# Side-chain changes in a minibinder against a helix-turn-helix protein

The binder covered a mostly helical surface, with a hydrophobic centre and a polar rim, on a helix-turn-helix type 11 domain-containing protein from Methylophilaceae.

Target sequence, possibly one domain of the protein: MVTKHDLMAVMVFHCGNRYGISAKQIAKQLDIPERRVRHLVTKCREDGIAICGHPSTGYFVAQTAAEMQETLDFLKDRALHSLKLASTLSKLPMADLIGQLHLRT

Starting 72-residue minibinder: QEYDDVPLSEEQGKEFIKAIKKLAKSKDPEEVKKAFLKAMDDFQKKNGITISEASVKSKMNIFVKYWKIINQ

Here is the predicted structure of the unmutated complex.
């Protein structure tokens, strides 16, 4: 079974924002589907592991607070954008939508 | 000059991961450090690769840091 430790064994070769690796290449090295890679990355991030990345750079391990901040800003901007779209469609302020994160069918 | 990013071939990645999987069973960080260094040394010898001592130590420190977090 491929685990978070196995993902981290790959990721130690990809430290710094210039050395990102795609989910596709991680999937090849771990012999798992790309969706499984994204799941493992999410689980590592939930543990507080500094796996950073976005569509333009691939995944990498942050070596500095600045690199970590770049990824946090990216994730924050995406979350705010999604809330802004929801606010526009619902005609509700973002604060109200935060209280209603469970409203879906 | 530092050669931090040696792309792993599909087979090289699988071999390294196999060597590392035994580390996930240890609760002692010093055992994990020693085993990581051995796995890296074996990896370098088998693949004819030289990774700087500074780079190996950096990779070991990152791996051990996150190994502790995963095992919390």
């Amino acid at each position: 079974m491929v685990t978070k430790h196995d993902l981290m064994a790959v990721m130690v070769f990809h430290c710094g924002n210039r050395y990102g690796i795609s989910a596709k290449q991680i999937a090849k090295q771990l012999d798992i589907p790309e969706r499984r890679v994204r799941h493992l990355v999410t689980k590592c991030r939930e543990d507080g592991i500094a796996i950073c990345g976005h569509p333009s750079t691939g995944y990498f391990v942050a070596q500095t607070a600045a690199e970590m901040q770049e990824t946090l800003d990216f994730l924050k901007d995406r979350a705010l954008h999604s809330l802004k779209l929801a606010s526009t469609l619902s005609k509700l302020p973002m604060a109200d939508l935060i209280g209603q994160l469970h409203l879906r069918t | 000059q530092e050669y931090d990013d040696v792309p792993l071939s599909e087979e090289q990645g699988k071999e390294f991961i196999k060597a590392i999987k035994k580390l996930a069973k240890s609760k002692d960080p010093e055992e994990v450090k020693k085993a990581f260094l051995k796995a890296m040394d074996d990896f370098q010898k088998k693949n004819g690769i030289t990774i700087s001592e500074a780079s190996v130590k950096s990779k070991m420190n990152i791996f051990v840091k996150y190994w502790k977090i995963i095992n919390q």

Target Met8, Ala9, Val12 and Phe13 formed the centre of the site. Binder helix 1 reached from there toward target Asp6 and Leu30, helix 2 met Val12 and Phe13, and helix 3 extended to His5 and Ile49. All structures and binding outcomes were computed, not measured in the laboratory.

## 1. V6M

With V6M, predicted association with the target seemed to hold. In this binder loop, valine and methionine both only grazed target Phe13, so the longer side chain apparently added little. The starting design remained the current lead.

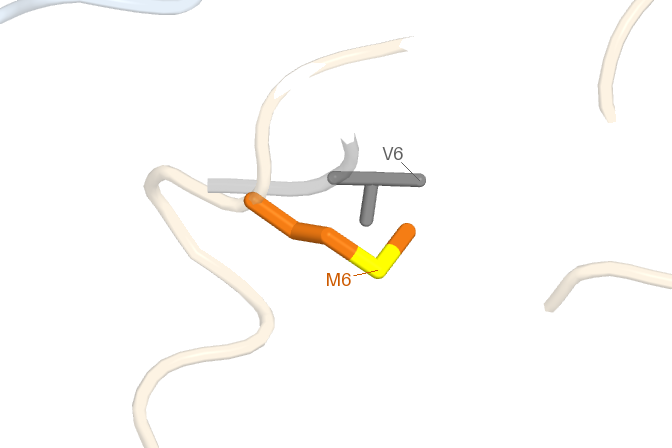
V6M, with the old side chain gray and the new one orange; target residues, blue in close-ups, are too distant to appear here. In every panel, a dashed line is a polar contact in that particular model; the text follows the consensus of the predictions, so the two can differ.

## 2. I70K

The I70K variant was predicted to perform far worse than the current lead and was discarded. Ile70, on binder helix 3, had rested against target Lys4, His5 and Ile49, whereas the variant could not be placed reliably. Lysine probably sacrificed hydrophobic packing while bringing a positive charge near target Lys4.

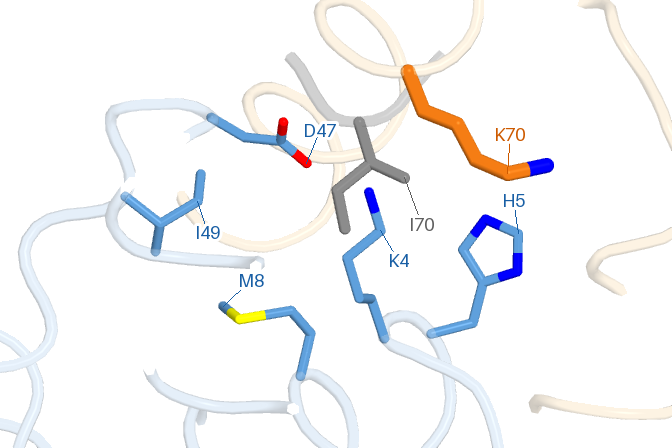
I70K with target Lys4, His5, Met8, Asp47 and Ile49.

## 3. A19L

Predicted binding after A19L was tentatively improved. Neither residue at this helix 1 position touched the target consistently, and contacts from binder Ala24 to target His5 and binder Phe43 to target Phe13 disappeared. The contacts did not explain the gain, although leucine may have altered packing within the binder. This variant became the current lead.

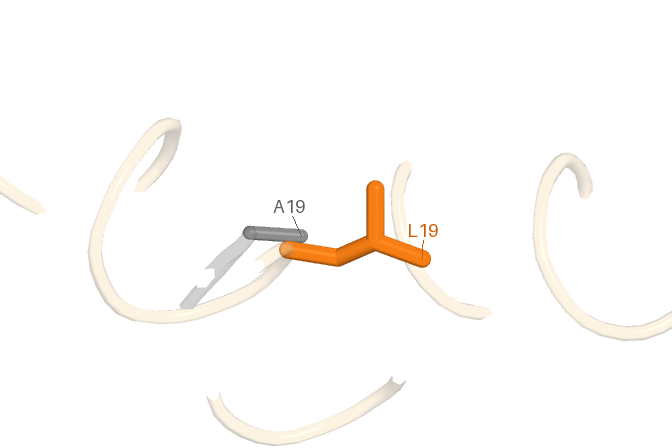
A19L, with no target residue near enough to be drawn.

## 4. I17L+K21Q

With I17L+K21Q, modelled association appeared steady. On helix 1, Leu17 kept isoleucine's contacts with target Asp6 and Leu30 but lost Val10 and Gln29. Binder Lys21 had formed a salt bridge with target Asp6 and a hydrogen bond to the Met1 backbone; glutamine instead hydrogen-bonded to Asp6, perhaps compensating. Binder Phe16 and Ile20 also lost target Ala9. Neither change was kept.

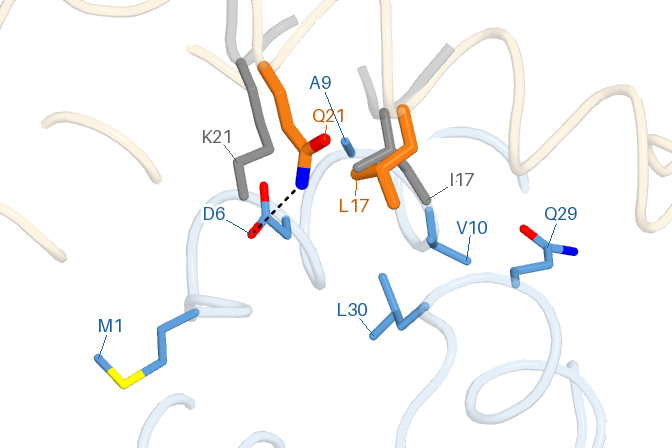
I17L+K21Q with target Met1, Asp6, Ala9, Val10, Gln29 and Leu30.

## 5. F16S+I70L

The F16S+I70L variant fell far below the current lead in the predictions and was dropped. Binder Phe16, on helix 1, had covered target Ala9 and Phe13, while binder Ile70 had met target Lys4, His5 and Ile49. No dependable bound arrangement emerged. Replacing an aromatic ring with serine was chemically the more drastic change, but this pair alone could not assign the loss.

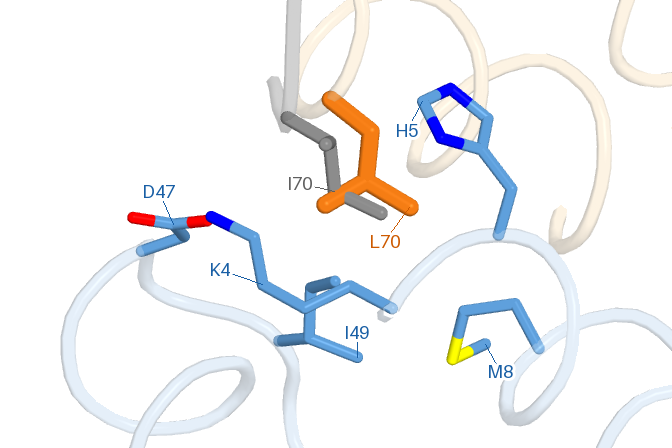
I70L with target Lys4, His5, Met8, Asp47 and Ile49.

## 6. K59E+I69Q

Computed binding after K59E+I69Q appeared greatly reduced, and the pair was set aside. On helix 3, Lys59 had lain against target Val12 and Phe13, and Ile69 against target Asp47. The variant's placement was uncertain. The charge reversal, the loss of a hydrophobic side chain, or both could have been responsible.

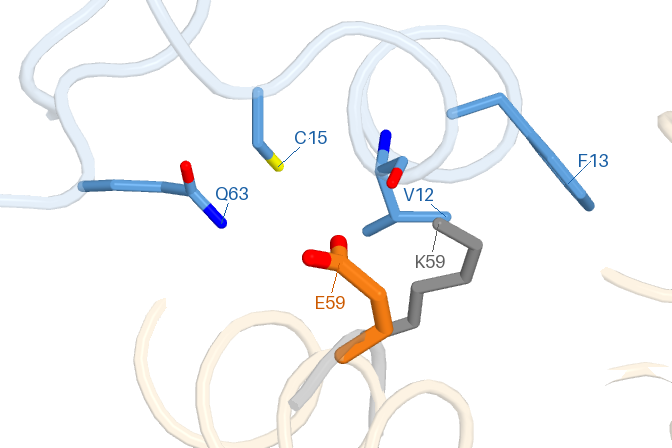
K59E, overlaid on the earlier design's pose, with target Val12, Phe13, Cys15 and Gln63.

## 7. Y66L

With Y66L, predicted association seemed to deteriorate sharply. Leucine on helix 3 still touched target Met8 and Ile49, as tyrosine had. Binder Ile69 gained target Ile49, but packing was lost between binder Lys21 and target Asp6 and between binder Ile62 and target Val12. The branched side chain may have shifted how the binder sat. The change was not kept.

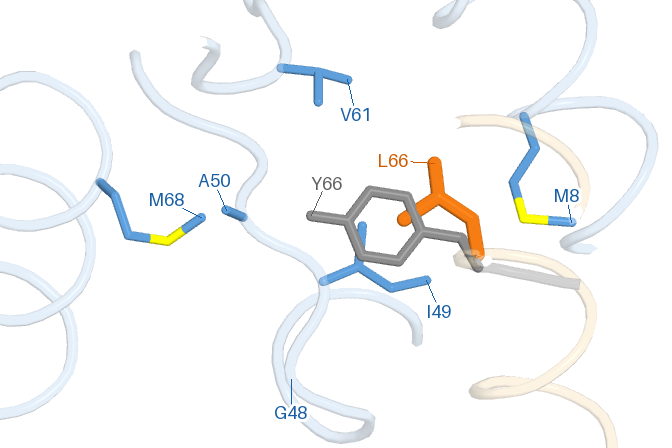
Y66L with target Met8, Gly48, Ile49, Ala50, Val61 and Met68.

## 8. I20V

The I20V variant was predicted to outperform the current lead. Both side chains reached from helix 1 to target Ala9, so the contacts offered no clear explanation. Valine, one carbon smaller, may have fitted more easily between the helices. I20V was carried forward with A19L.

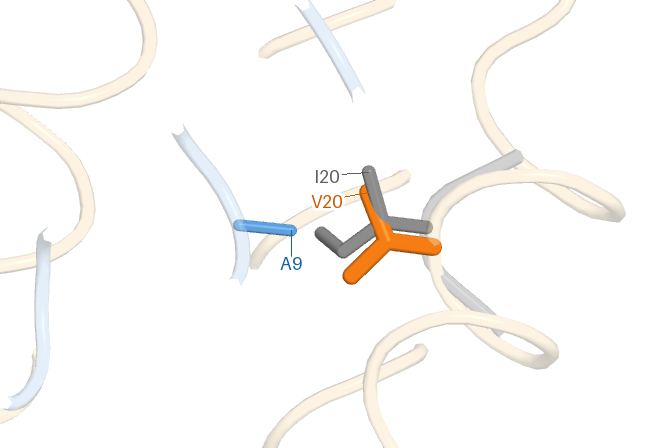
I20V with target Ala9.

## 9. K14W

Modelled binding after K14W appeared much weaker. Lys14, on helix 1, had leaned on target Gln29, whereas tryptophan met Leu30 and Asp31. Binder Pro7 gained target His14, and binder Lys59 lost a hydrogen bond to the target Val12 backbone. The bulky ring may have displaced the binder despite making new contacts. Lysine was retained.

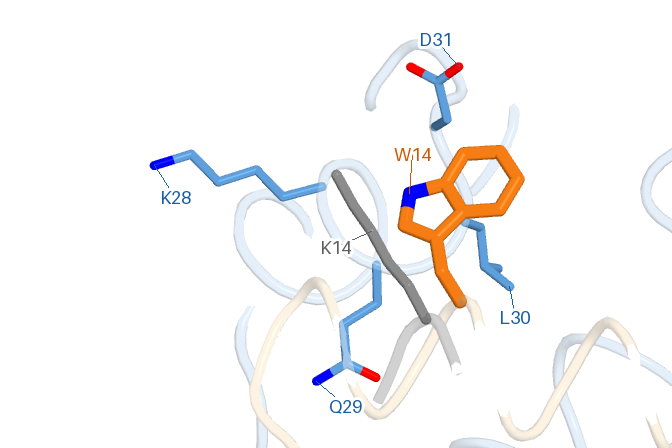
K14W with target Lys28, Gln29, Leu30 and Asp31.

## 10. F63M+N71L

With F63M+N71L, computed association seemed to decline steeply. On helix 3, Met63 preserved phenylalanine's contacts with target Met8, Ala9 and Val12, while Leu71 replaced asparagine's hydrogen bond to target His5 with simple packing. Binder Ile62 lost target Val12. Losing either the rigid ring or the hydrogen bond could have mattered, and neither change was adopted.

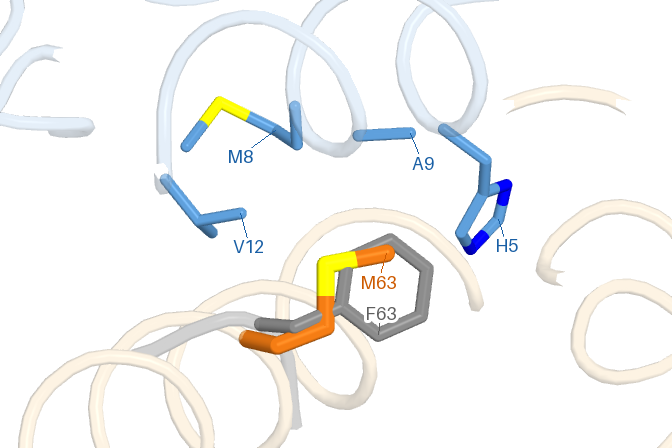
F63M with target His5, Met8, Ala9 and Val12.

## 11. K21Y

The K21Y variant fared far worse than the current lead in the predictions. Tyrosine only brushed target Met1 and Asp6, giving up lysine's hydrogen bond and salt bridge, although binder Ala24 regained target His5. Since glutamine had been tolerated alongside I17L, a polar bond to target Asp6 probably mattered more than the charge itself. Lysine stayed.

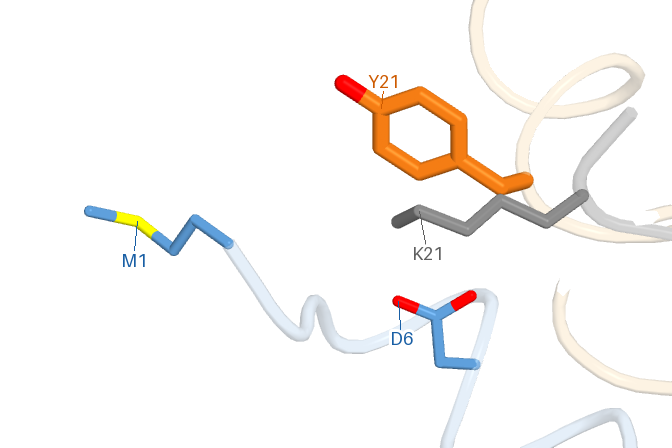
K21Y with target Met1 and Asp6.

## 12. F63Y

Predicted binding after F63Y was tentatively stronger. Tyrosine kept an aromatic ring against target Met8, Ala9 and Val12, with no hydrogen bond to the target evident. Binder Ala24 and Phe43 regained target His5 and Phe13, respectively, while binder Val20 and Phe36 lost target Ala9 and Val12. The added hydroxyl may have favored a slightly different seating. F63Y joined the current lead.

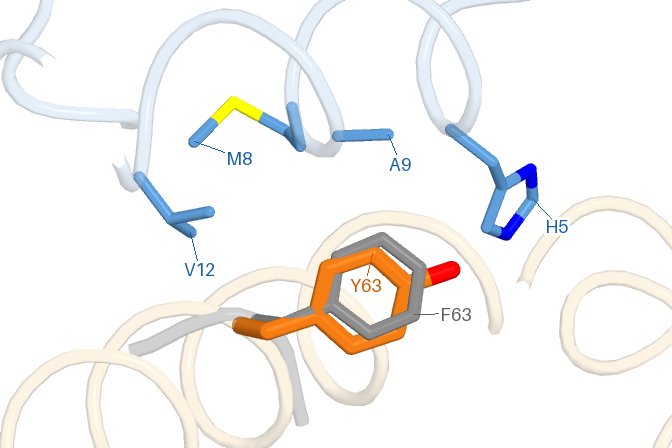
F63Y with target His5, Met8, Ala9 and Val12.

## 13. I70L

With I70L, modelled association seemed to hold. Leucine preserved the contacts with target Lys4, His5 and Ile49; binder Asp5 gained target Tyr19, and binder Trp67 lost target His5. The site apparently accepted another aliphatic residue, which pointed to F16S as the likelier cause of the earlier paired loss. The current lead stood.

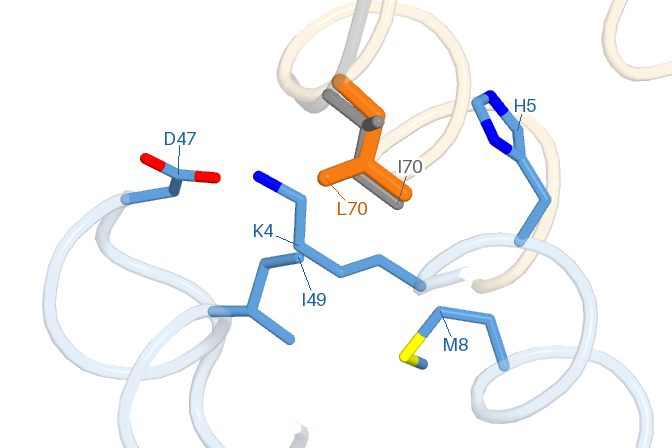
I70L with target Lys4, His5, Met8, Asp47 and Ile49.

## 14. I62T

The I62T variant was predicted to perform on par with the current lead and was not adopted. Threonine on helix 3 retained target Val12 but lost Cys15. Binder Lys59 lost its hydrogen bond to the target Val12 backbone, while binder Asp5 gained target Tyr19. A smaller β-branched residue seemed sufficient here.

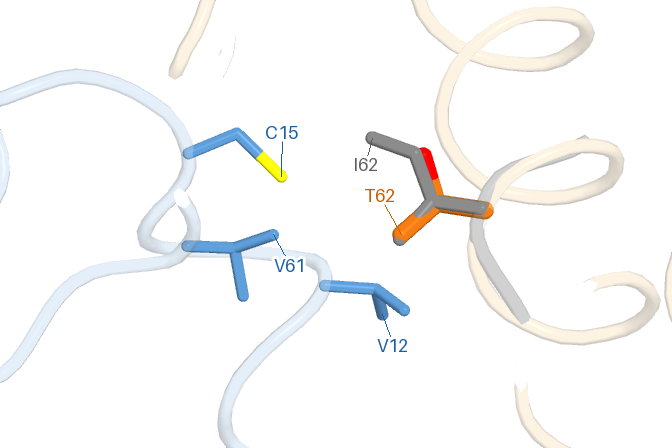
I62T with target Val12, Cys15 and Val61.

## 15. K14Q

Computed binding after K14Q was tentatively unchanged. Glutamine kept lysine's contact with target Gln29 and added a hydrogen bond to the target Lys28 backbone, without evident benefit. This rim position seemed to suit flexible polar side chains better than tryptophan. The change was not carried forward.

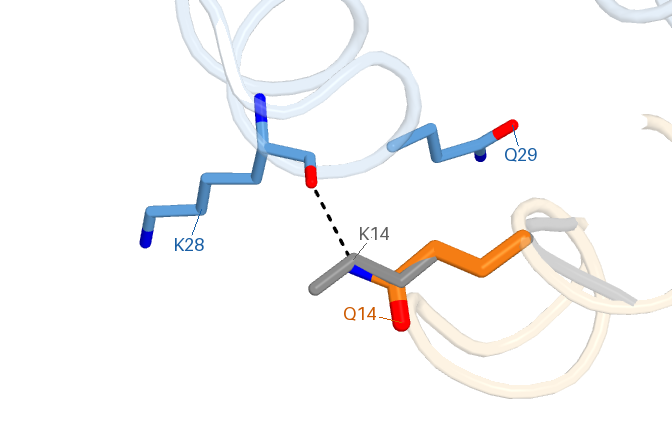
K14Q with target Lys28 and Gln29.

## 16. A24Q

With A24Q, predicted association appeared to stay level. Glutamine on helix 1 kept alanine's contact with target His5 and added hydrogen bonds to target Thr3 and Asp6, while binder Lys21 gained packing against that aspartate. The cost of stripping water from these polar groups may have offset the new bonds. Alanine was retained.

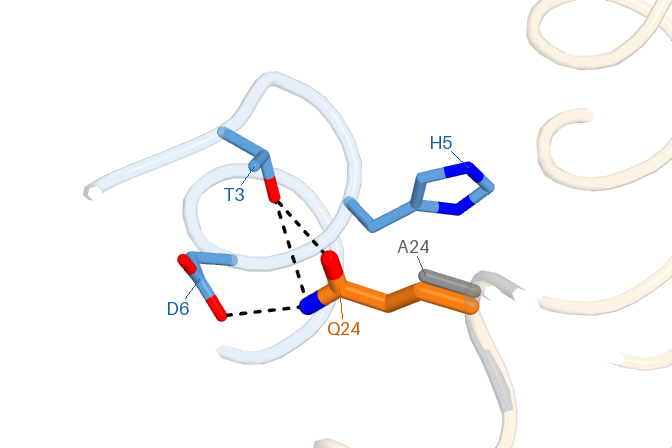
A24Q with target Thr3, His5 and Asp6.

## 17. E10I

The E10I variant roughly matched the current lead in the predictions and was not kept. Glu10, on helix 1, had touched target Lys28 without a salt bridge, and isoleucine touched both Lys28 and Gln29. The negative charge therefore seemed dispensable, and extra packing at this edge added little.

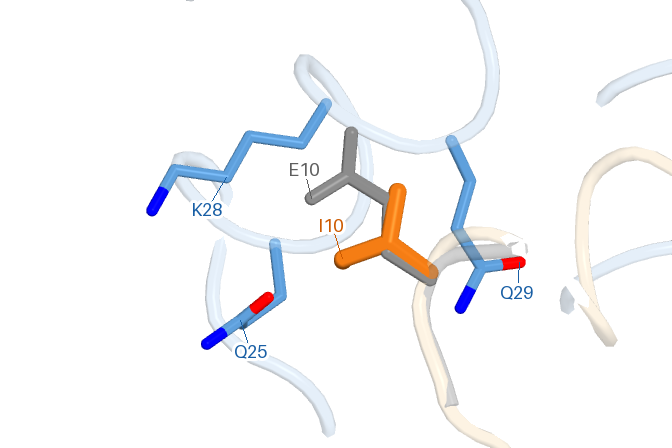
E10I with target Gln25, Lys28 and Gln29.

## 18. I17V+Y66A

Modelled binding after I17V+Y66A was tentatively improved, and both changes entered the current lead. Binder Val17 kept target Asp6 and exchanged Val10 and Gln29 for Leu30, while binder Ala66 still reached target Met8 and Ile49. Binder Ile62 gained target Val61, and binder Tyr63 lost target Val12. Smaller side chains may have let the helices settle closer, but neither change could be credited alone. The result suggested that Y66L had suffered from leucine's shape rather than the missing ring, although the surrounding sequence differed.

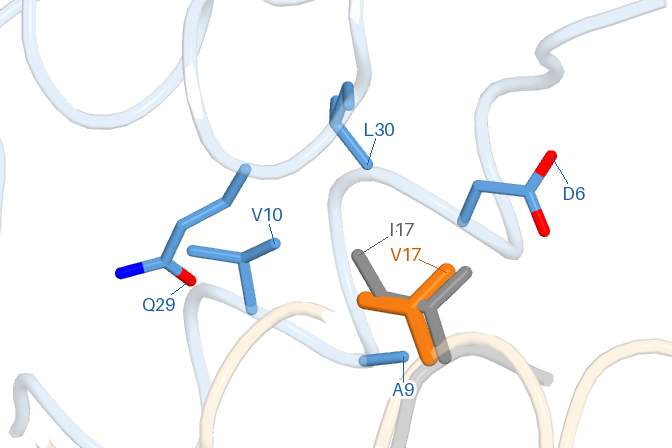
I17V with target Asp6, Ala9, Val10, Gln29 and Leu30.

## 19. F16S

With F16S, predicted association seemed to deteriorate severely, and the change was rejected. Serine still touched target Phe13 but lost Ala9. Target Asp6 lost its contact with binder Val17, and its salt bridge with binder Lys21 gave way to packing. Renewed contacts from binder Val20 to target Ala9 and binder Tyr63 to target Val12 did not compensate. A small polar residue probably left the hydrophobic centre poorly covered, consistent with F16S+I70L.

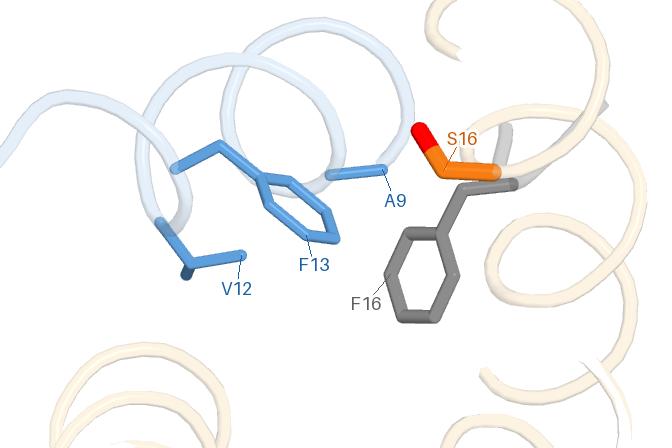
F16S with target Ala9, Val12 and Phe13.

## The resulting design and the target's preferences

The best design carried I17V+A19L+I20V+F63Y+Y66A. It was predicted to bind far better than the starting design, with a confidently modelled interface.

Final sequence: QEYDDVPLSEEQGKEFVKLVKKLAKSKDPEEVKKAFLKAMDDFQKKNGITISEASVKSKMNIYVKAWKIINQ

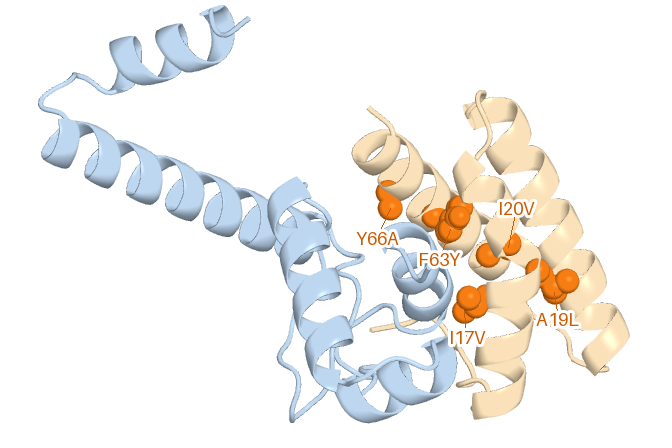
The whole final complex, with the target pale blue, the binder pale orange and side chains that differ from the start as orange spheres.

The predictions favored hydrophobic cover over the centre of the site, with phenylalanine at binder position 16 against target Ala9 and Phe13, and tyrosine at binder position 63 against target Met8 and Ala9. Binder Leu8, Met40 and Phe43 also met target Phe13, and binder Lys59 and Asn71 hydrogen-bonded to the target Val12 backbone and His5, respectively, though none of these was changed alone. Binder position 70 suited isoleucine or leucine beside target Ile49, and position 21 suited a polar partner for target Asp6.

Around these anchors, the predictions favored compact binder residues: valine at 20, and valine at 17 together with alanine at 66. Leucine at 19 helped without steady target contact, whereas extra hydrogen bonds at the rim brought no predicted gain. The predictions disfavored serine at binder position 16, lysine at 70, leucine at 66, bulky aromatics at 14 or 21, and the pairs K59E+I69Q and F63M+N71L.